# A nanobody against an M67 family peptidase

The starting design is a nanobody modelled against a helical face and neighbouring loops of an M67 family peptidase from Candidatus Marinimicrobia. All structures and binding outcomes here are computed, with no measurements behind them.

Target: MLTLNNDTSKSMQEHALATFPEECCGFLFGSFEDDKVSVEDVNIVENNHPDQKARRFLISPEDYMKAEKYADENGLTLVGVYHSHPNHPAMPSETDRLAAMPGFTYIIHSIMDGEPADVTAWELEEDRSKFRAVEIVNNEE

Starting nanobody: QVQLQESGGGLVQAGGSLRLSCAASGNPAYFVPMGWYRQAPGKEREFVAAIRLYGVTYYADSVKGRFTISRDNAKNTVYLQMNSLKPEDTAVYYCASFIEMYWGQGTQVTVSS

The two are predicted to dock like this:
Amino acid sequence: MLTLNNDTSKSMQEHALATFPEECCGFLFGSFEDDKVSVEDVNIVENNHPDQKARRFLISPEDYMKAEKYADENGLTLVGVYHSHPNHPAMPSETDRLAAMPGFTYIIHSIMDGEPADVTAWELEEDRSKFRAVEIVNNEE
Amino acid sequence: QVQLQESGGGLVQAGGSLRLSCAASGNPAYFVPMGWYRQAPGKEREFVAAIRLYGVTYYADSVKGRFTISRDNAKNTVYLQMNSLKPEDTAVYYCASFIEMYWGQGTQVTVSS
């Protein structure tokens, strides 16, 4: 289960819309408790993919380091990544699976023809064979 | 940009212990998440443990309670303390940087019954 609030949901959606038709990406910050992930803050990150940003994203190693430092300084945990799928369903790709970090939760925002569509959350199975769908719960207002 | 060098493998009796080390060199940004995979003969490479820059850890269910991952950021080194070893832990153990999936050359661990 993944918990969002309205501010983080809105921030991710606005970012995904602003970058259409390119993939956006960013970091999720919050906490883990057993099987629950709480997202309390998000940070926008520049998509550093060298040439195929409409279908792929790449987060630099330096951005991962900065995110870890930010989380530590703010008493949070880096819990995952969000990205958008312009003109594609909110389903993880084989590329997403190969790039997935252990213990991260992945949020995918589908944007179809410049309009918000599905939002999904995923966790990589321990054997890295496939993603498992995670229920999103909005706790705000 | 990144080099990973494993050490500490060897032959050990069941119930014994080993400590693996992974020395990392190159761009320090790649050392943010690090960890260990293993591959037994005829099997796919499987996740063992990971550690984040500030000490958050993850373990495969098969090793929880027996293995401990740790890191020394001043030395750019990650460790895997393996206790209560079983014959099924026999594998080549690979150090990994998860950002771009850099791998070391591996170190053999053999657990005899």
């Amino acid at each position: 289960m993944l918990t969002l609030n309205n501010d983080t949901s809105k921030s991710m959606q606005e970012h995904a819309l602003a970058t259409f038709p390119e993939e956006c990406c960013g970091f999720l910050f919050g906490s883990f408790e057993d099987d629950k992930v709480s997202v309390e803050d998000v940070n926008i990150v520049e998509n550093n993919h060298p040439d195929q940003k409409a279908r792929r994203f790449l987060i630099s190693p330096e951005d991962y380091m900065k995110a870890e430092k930010y989380a530590d300084e703010n008493g949070l945990t880096l819990v995952g990544v969000y990205h958008s799928h312009p003109n594609h369903p909110a389903m993880p790709s084989e590329t997403d699976r190969l790039a997935a970090m252990p213990g991260f939760t992945y949020i995918i925002h589908s944007i179809m023809d410049g309009e918000p569509a599905d939002v999904t959350a995923w966790e990589l199975e321990e054997d890295r064979s496939k993603f498992r769908a995670v229920e999103i719960v909005n706790n705000e207002e | 940009q990144v080099q990973l060098q494993e050490s500490g493998g060897g032959l050990v009796q069941a119930g014994g212990s080993l400590r693996l080390s992974c020395a990392a060199s190159g761009n320090p940004a790649y050392f943010v998440p690090m960890g260990w995979y293993r591959q037994a003969p005829g099997k796919e490479r499987e996740f063992v443990a990971a550690i984040r820059l500030y000490g958050v850890t993850y373990y495969a269910d098969s090793v929880k309670g027996r293995f401990t991952i740790s890191r020394d950021n001043a030395k750019n080194t990650v460790y895997l303390q393996m206790n209560s070893l079983k014959p099924e832990d026999t594998a080549v153990y690979y150090c990994a940087s998860f950002i771009e999936m850099y791998w070391g050359q591996g170190t053999q661990v053999t657990v005899s019954s």

Numbering is sequential along each chain, not by an antibody scheme. CDR1 and CDR2 follow the target helix from P61 to D72, while CDR3 spans its beginning and the target loop at M101 and P102. The framework reaches target P102, E126 and R128. Each mutant is built from, and compared with, the best design so far, called the incumbent.

## Along the target helix

The first mutant pairs V32→I, at a contact with target M65 and E68, with F98→Y, at a contact with target M101 and P102. It ranks lower, and its pose is uncertain. Added bulk at either site could be responsible.

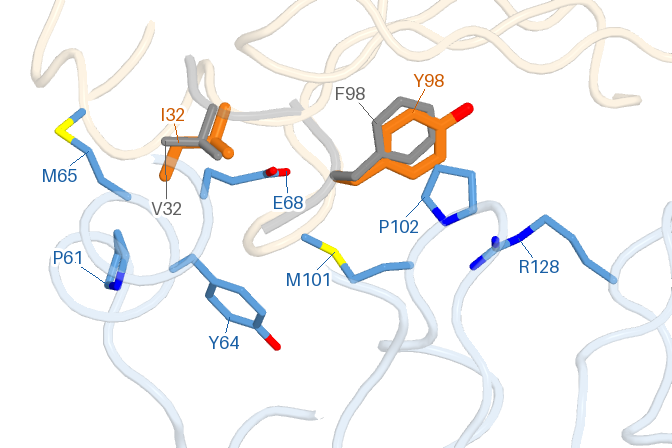
V32→I and F98→Y, with old side chains gray, new ones orange and target residues, including M65, E68 and P102, blue. The close-ups each come from a single predicted structure, whose polar contacts are dashed; the text follows the consensus of the predictions, so the two can differ.

R52→I replaces an arginine that forms a salt bridge with target E68, hydrogen-bonds to the L78 backbone and touches F104; F98→I replaces the ring on target M101 and P102. Predicted affinity decreases sharply, and no reliable pose emerges. Losing the arginine's polar bonds is a plausible cause, though neither mutation is isolated.

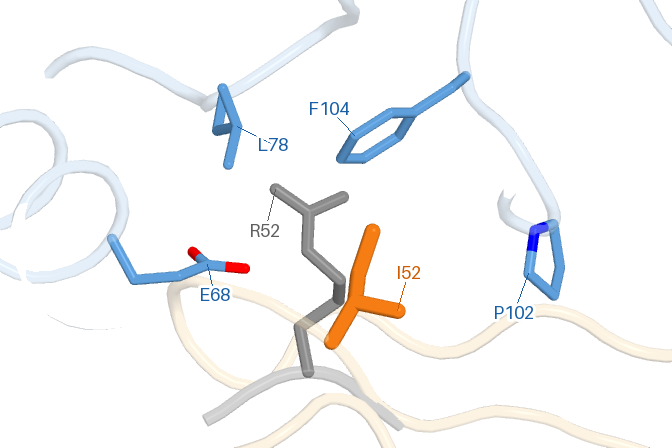
R52→I overlaid on the earlier pose, near target E68, L78 and F104.

Binder N27 hydrogen-bonds to target E62, and binder Y54 lies on target E68, K69 and D72. Together, N27→F and Y54→N are predicted to be very harmful. The nanobody cannot be placed confidently, leaving the cause unresolved.

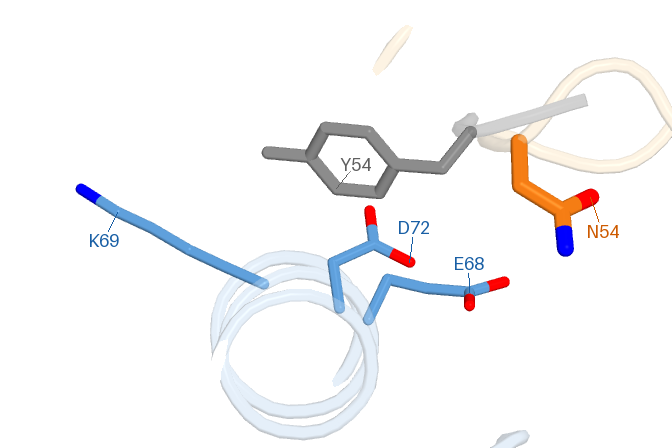
Y54→N beside target E68, K69 and D72.

V32→F enlarges the valine touching target M65 and E68. This is predicted to weaken binding. The ring keeps only M65. Binder F47 gains target R128, but binder Y54 loses target K69 and binder D61 loses its hydrogen bond to target E126, suggesting that the ring disturbs the wider fit.

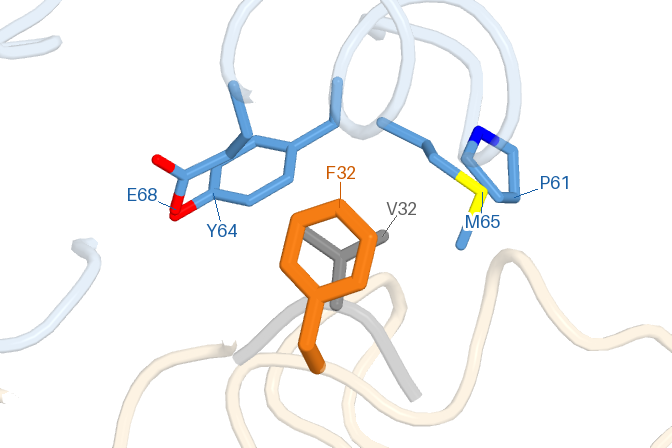
V32→F among target P61, Y64, M65 and E68.

N27→G, V32→Y, L53→I and Y54→S alter residues that between them touch target E62, M65, E68, K69 and D72. The ranking hardly moves. The nanobody shifts, and its Y32 hydrogen-bonds to the target I59 backbone and meets S60, P61 and Y64. Binder I53 retains target E68, while G27 and S54 largely disengage. New CDR1 contacts may offset these losses, but the mutations are not kept.

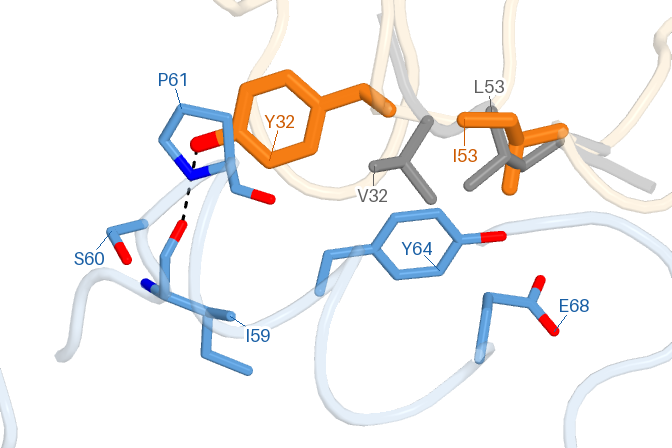
V32→Y and L53→I near target I59, Y64 and E68, with the old binder overlaid on the new pose.

I99→A shortens a CDR3 residue resting on target P61 and Y64. Predicted affinity decreases. Alanine reaches only P61, and binder F47 loses target P102. The longer side chain probably supplies useful hydrophobic contact with the target's tyrosine ring.

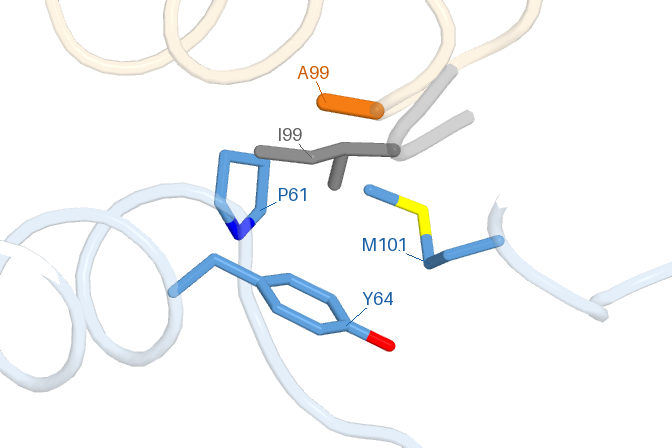
I99→A beside target P61, Y64 and M101.

## CDR2 and the neighbouring loop

Y54→F removes a hydroxyl from the ring on target E68, K69 and D72, while Y58→N replaces a ring touching target G103. The pair ranks higher and becomes the incumbent. Binder F54 keeps the same partners, so the hydroxyl looks dispensable, and N58 only grazes target P102 and G103. These contacts do not explain the gain.

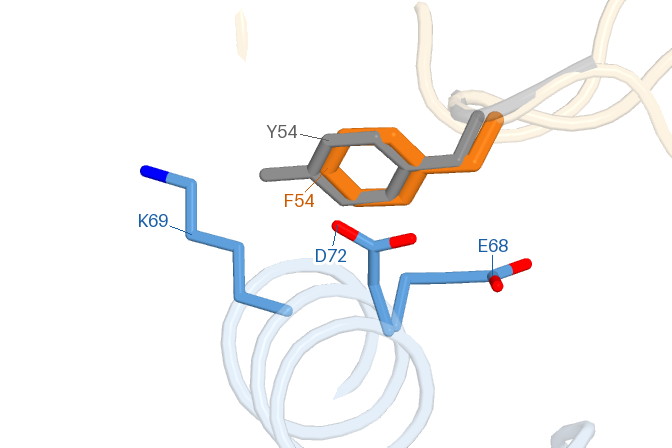
Y54→F beside target E68, K69 and D72.

L53→S puts a small polar residue where leucine leans on target E68. It is predicted to weaken binding greatly, and no dependable pose remains. Since isoleucine is tolerated in the earlier combination, this position probably needs nonpolar bulk against the carbon stem of the glutamate.

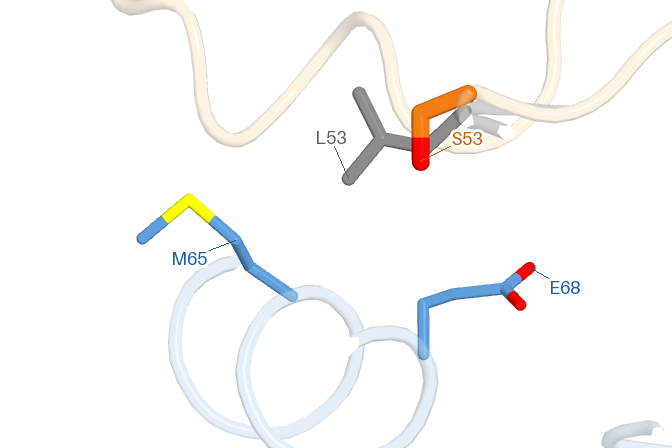
L53→S beside target M65 and E68.

P33→I changes a CDR1 proline touching target M101. Predicted affinity increases greatly, and the mutation is carried forward. Isoleucine keeps M101 and adds target P102 and F104, while binder V32 gains target Y64 and binder R52 adds packing against target E68. The branched side chain likely fills hydrophobic space that proline leaves open, and a freer backbone may also help.

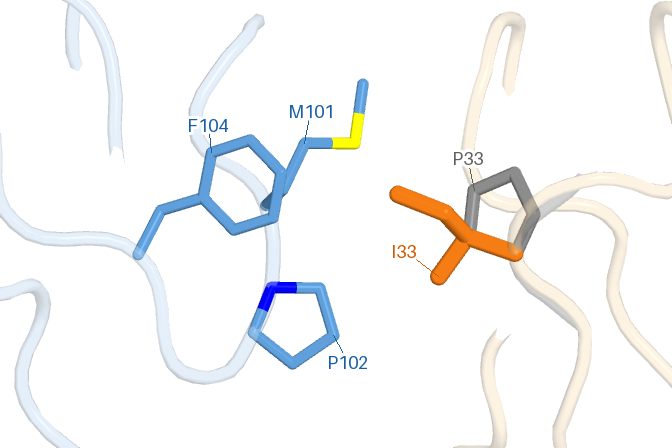
P33→I beside target M101, P102 and F104.

R52→H alone replaces the arginine linking target E68, L78 and F104. The mutant ranks far lower and has no trustworthy pose. Histidine is shorter and mostly neutral, so it probably cannot maintain the salt bridge and backbone hydrogen bond.

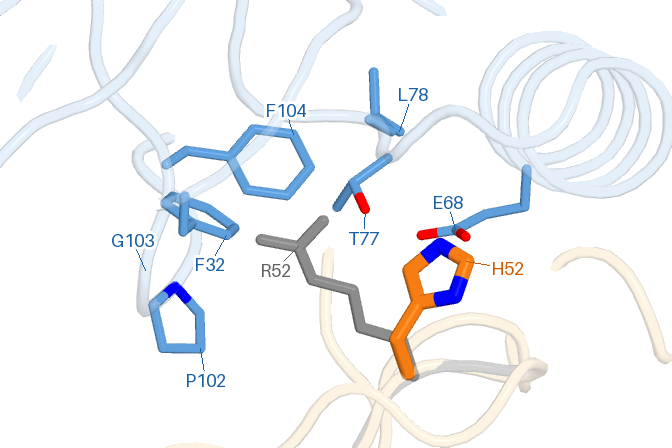
R52→H overlaid on the earlier pose, near target E68, L78 and F104.

## CDR1 and the other binding loops

F31→L changes a residue with no persistent target contact. It is predicted to be harmless but is not kept. Leucine also finds no partner, and the hydrogen bond from binder N27 to target E62 disappears at no evident cost.

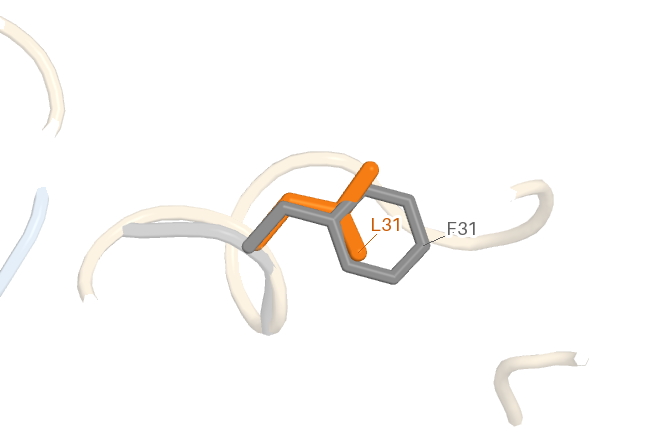
F31→L, with no target residue near enough to draw.

Y30→D and F98→L replace rings touching target P61 and P102 respectively, alongside F31→L and E100→M at positions without steady contacts. The combination is predicted to strengthen binding and becomes the incumbent. Binder D30 and L98 keep those partners, L31 stays free, and M100 reaches target P61. Binder I33, N58 and D61 gain packing on target Y64, P102 and E126 respectively, while binder V32 loses target E68. Methionine against proline is a plausible hydrophobic gain, but no single mutation can take the credit.

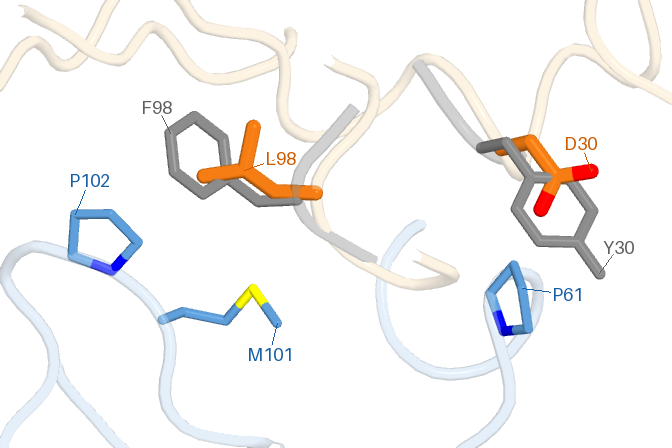
F98→L and Y30→D near target P61, M101 and P102.

N27→V removes the amide bonded to target E62, and R52→K changes the residue bridging target E68, L78 and F104. Predicted affinity decreases steeply, with no convincing pose. Positive charge alone may be insufficient, since lysine lacks arginine's broad hydrogen-bonding head, although N27→V could contribute.

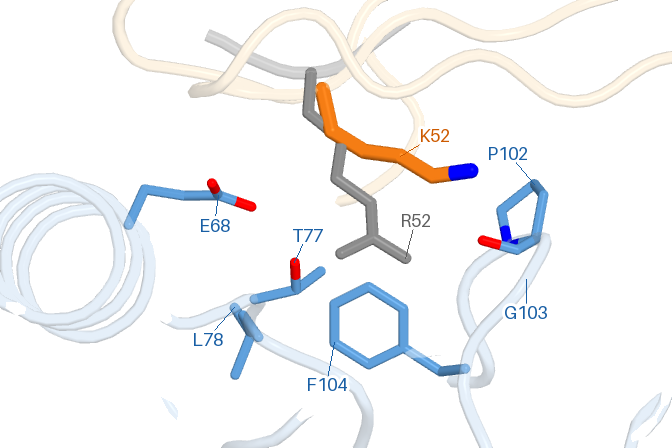
R52→K overlaid on the earlier pose, near target E68, L78 and F104.

R52→Y replaces the same arginine, together with P28→L at the edge of target M65, L98→F on target P102 and I99→Y on target P61 and Y64. This mutant ranks much lower and cannot be placed reliably. That fits the other arginine replacements, though the accompanying mutations obscure the cause.

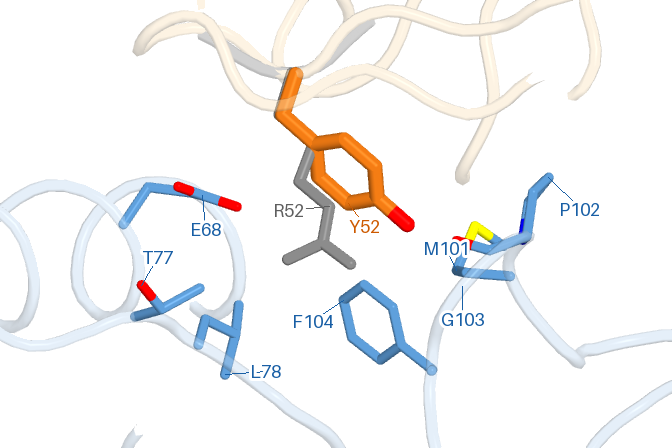
R52→Y overlaid on the earlier pose, near target E68, L78 and F104.

## The rim and centre of the interface

P28→I changes a proline that only brushes target M65. Predicted affinity is essentially unchanged, so the incumbent stays. Isoleucine makes the same glancing contact, suggesting that this position contributes little.

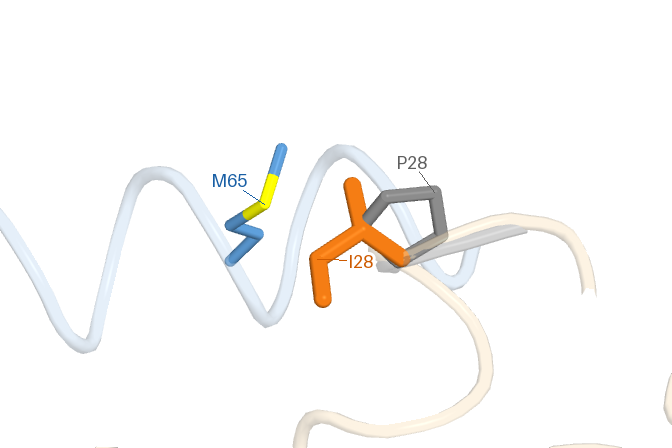
P28→I beside target M65.

F54→K replaces the ring across target E68, K69 and D72, and N58→M changes a contact with target P102. The pair is predicted to be strongly harmful. Lysine keeps D72 and hydrogen-bonds to the target L76 backbone, while methionine touches target P102 and G103. Lost helix coverage may matter, but the earlier serine at position 54 is tolerated in a shifted pose, so the explanation is incomplete.

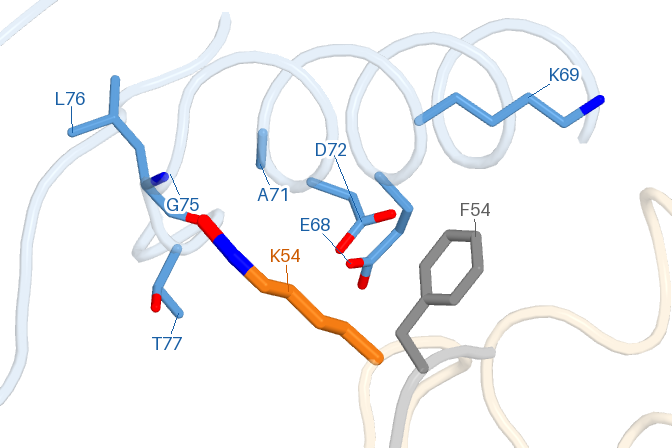
F54→K near target E68, K69, D72 and L76.

A29→S adds a hydroxyl to a residue against target P61 and E62. It ranks about level and is not adopted. Serine keeps both contacts, and binder N27 again loses its bond to target E62, which suggests that this bond is dispensable.

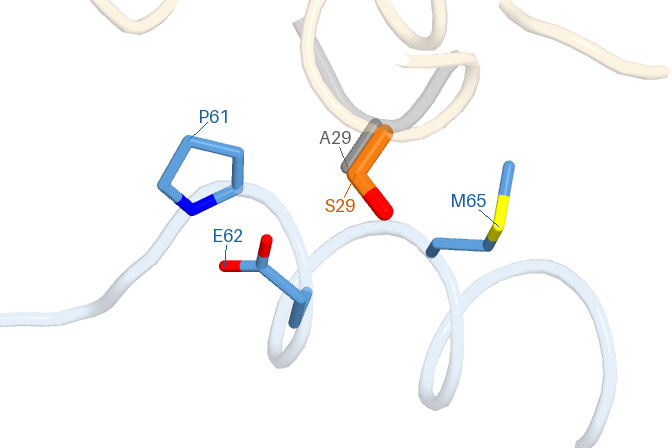
A29→S beside target P61, E62 and M65.

I33→L changes a contact with target Y64 and M101, and I99→Y one with target P61 and Y64. They come with V56→I and Y59→H, at residues skimming target T77 and E126 respectively. The set is predicted to weaken binding substantially. Binder L33 keeps only M101, Y99 trades P61 for M101, I56 settles against T77, and H59 stays marginal. Binder D30 and V32 also lose target P61 and Y64 respectively, pointing to a poorer fit against the helix.

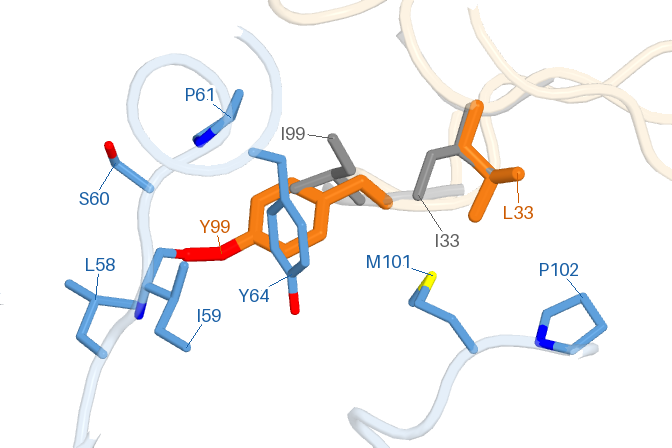
I99→Y and I33→L near target P61, Y64 and M101.

## The whole interface

The best design carries Y30→D, F31→L, P33→I, Y54→F, Y58→N, F98→L and E100→M. It ranks far higher than the start, and its interface is predicted with confidence.

Final nanobody: QVQLQESGGGLVQAGGSLRLSCAASGNPADLVIMGWYRQAPGKEREFVAAIRLFGVTNYADSVKGRFTISRDNAKNTVYLQMNSLKPEDTAVYYCASLIMMYWGQGTQVTVSS

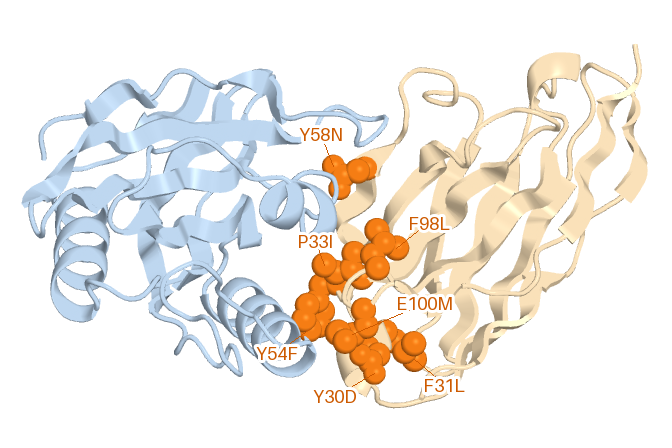
The final complex, with the target pale blue, the binder pale orange and side chains that differ from the start as orange spheres.

The predictions favor hydrophobic packing around a polar anchor. That anchor is binder R52, which joins target E68 to the L78 backbone; every mutant replacing it ranks far lower. Binder position 33 favors isoleucine against target Y64 and M101, the only improvement traced to one mutation. Position 53 favors an aliphatic side chain against target E68, and position 99 isoleucine against target P61 and Y64.

Binder F54 along the helix, N58 and L98 on target P102, and D30 and M100 on target P61 are supported only in combinations. Binder positions 28, 29 and 31 tolerate the single mutations tried without predicted gain. The predictions argue against replacing R52, shrinking L53 or I99, or putting phenylalanine alone at position 32. They also caution against assuming that this acidic helix will reward an added lysine.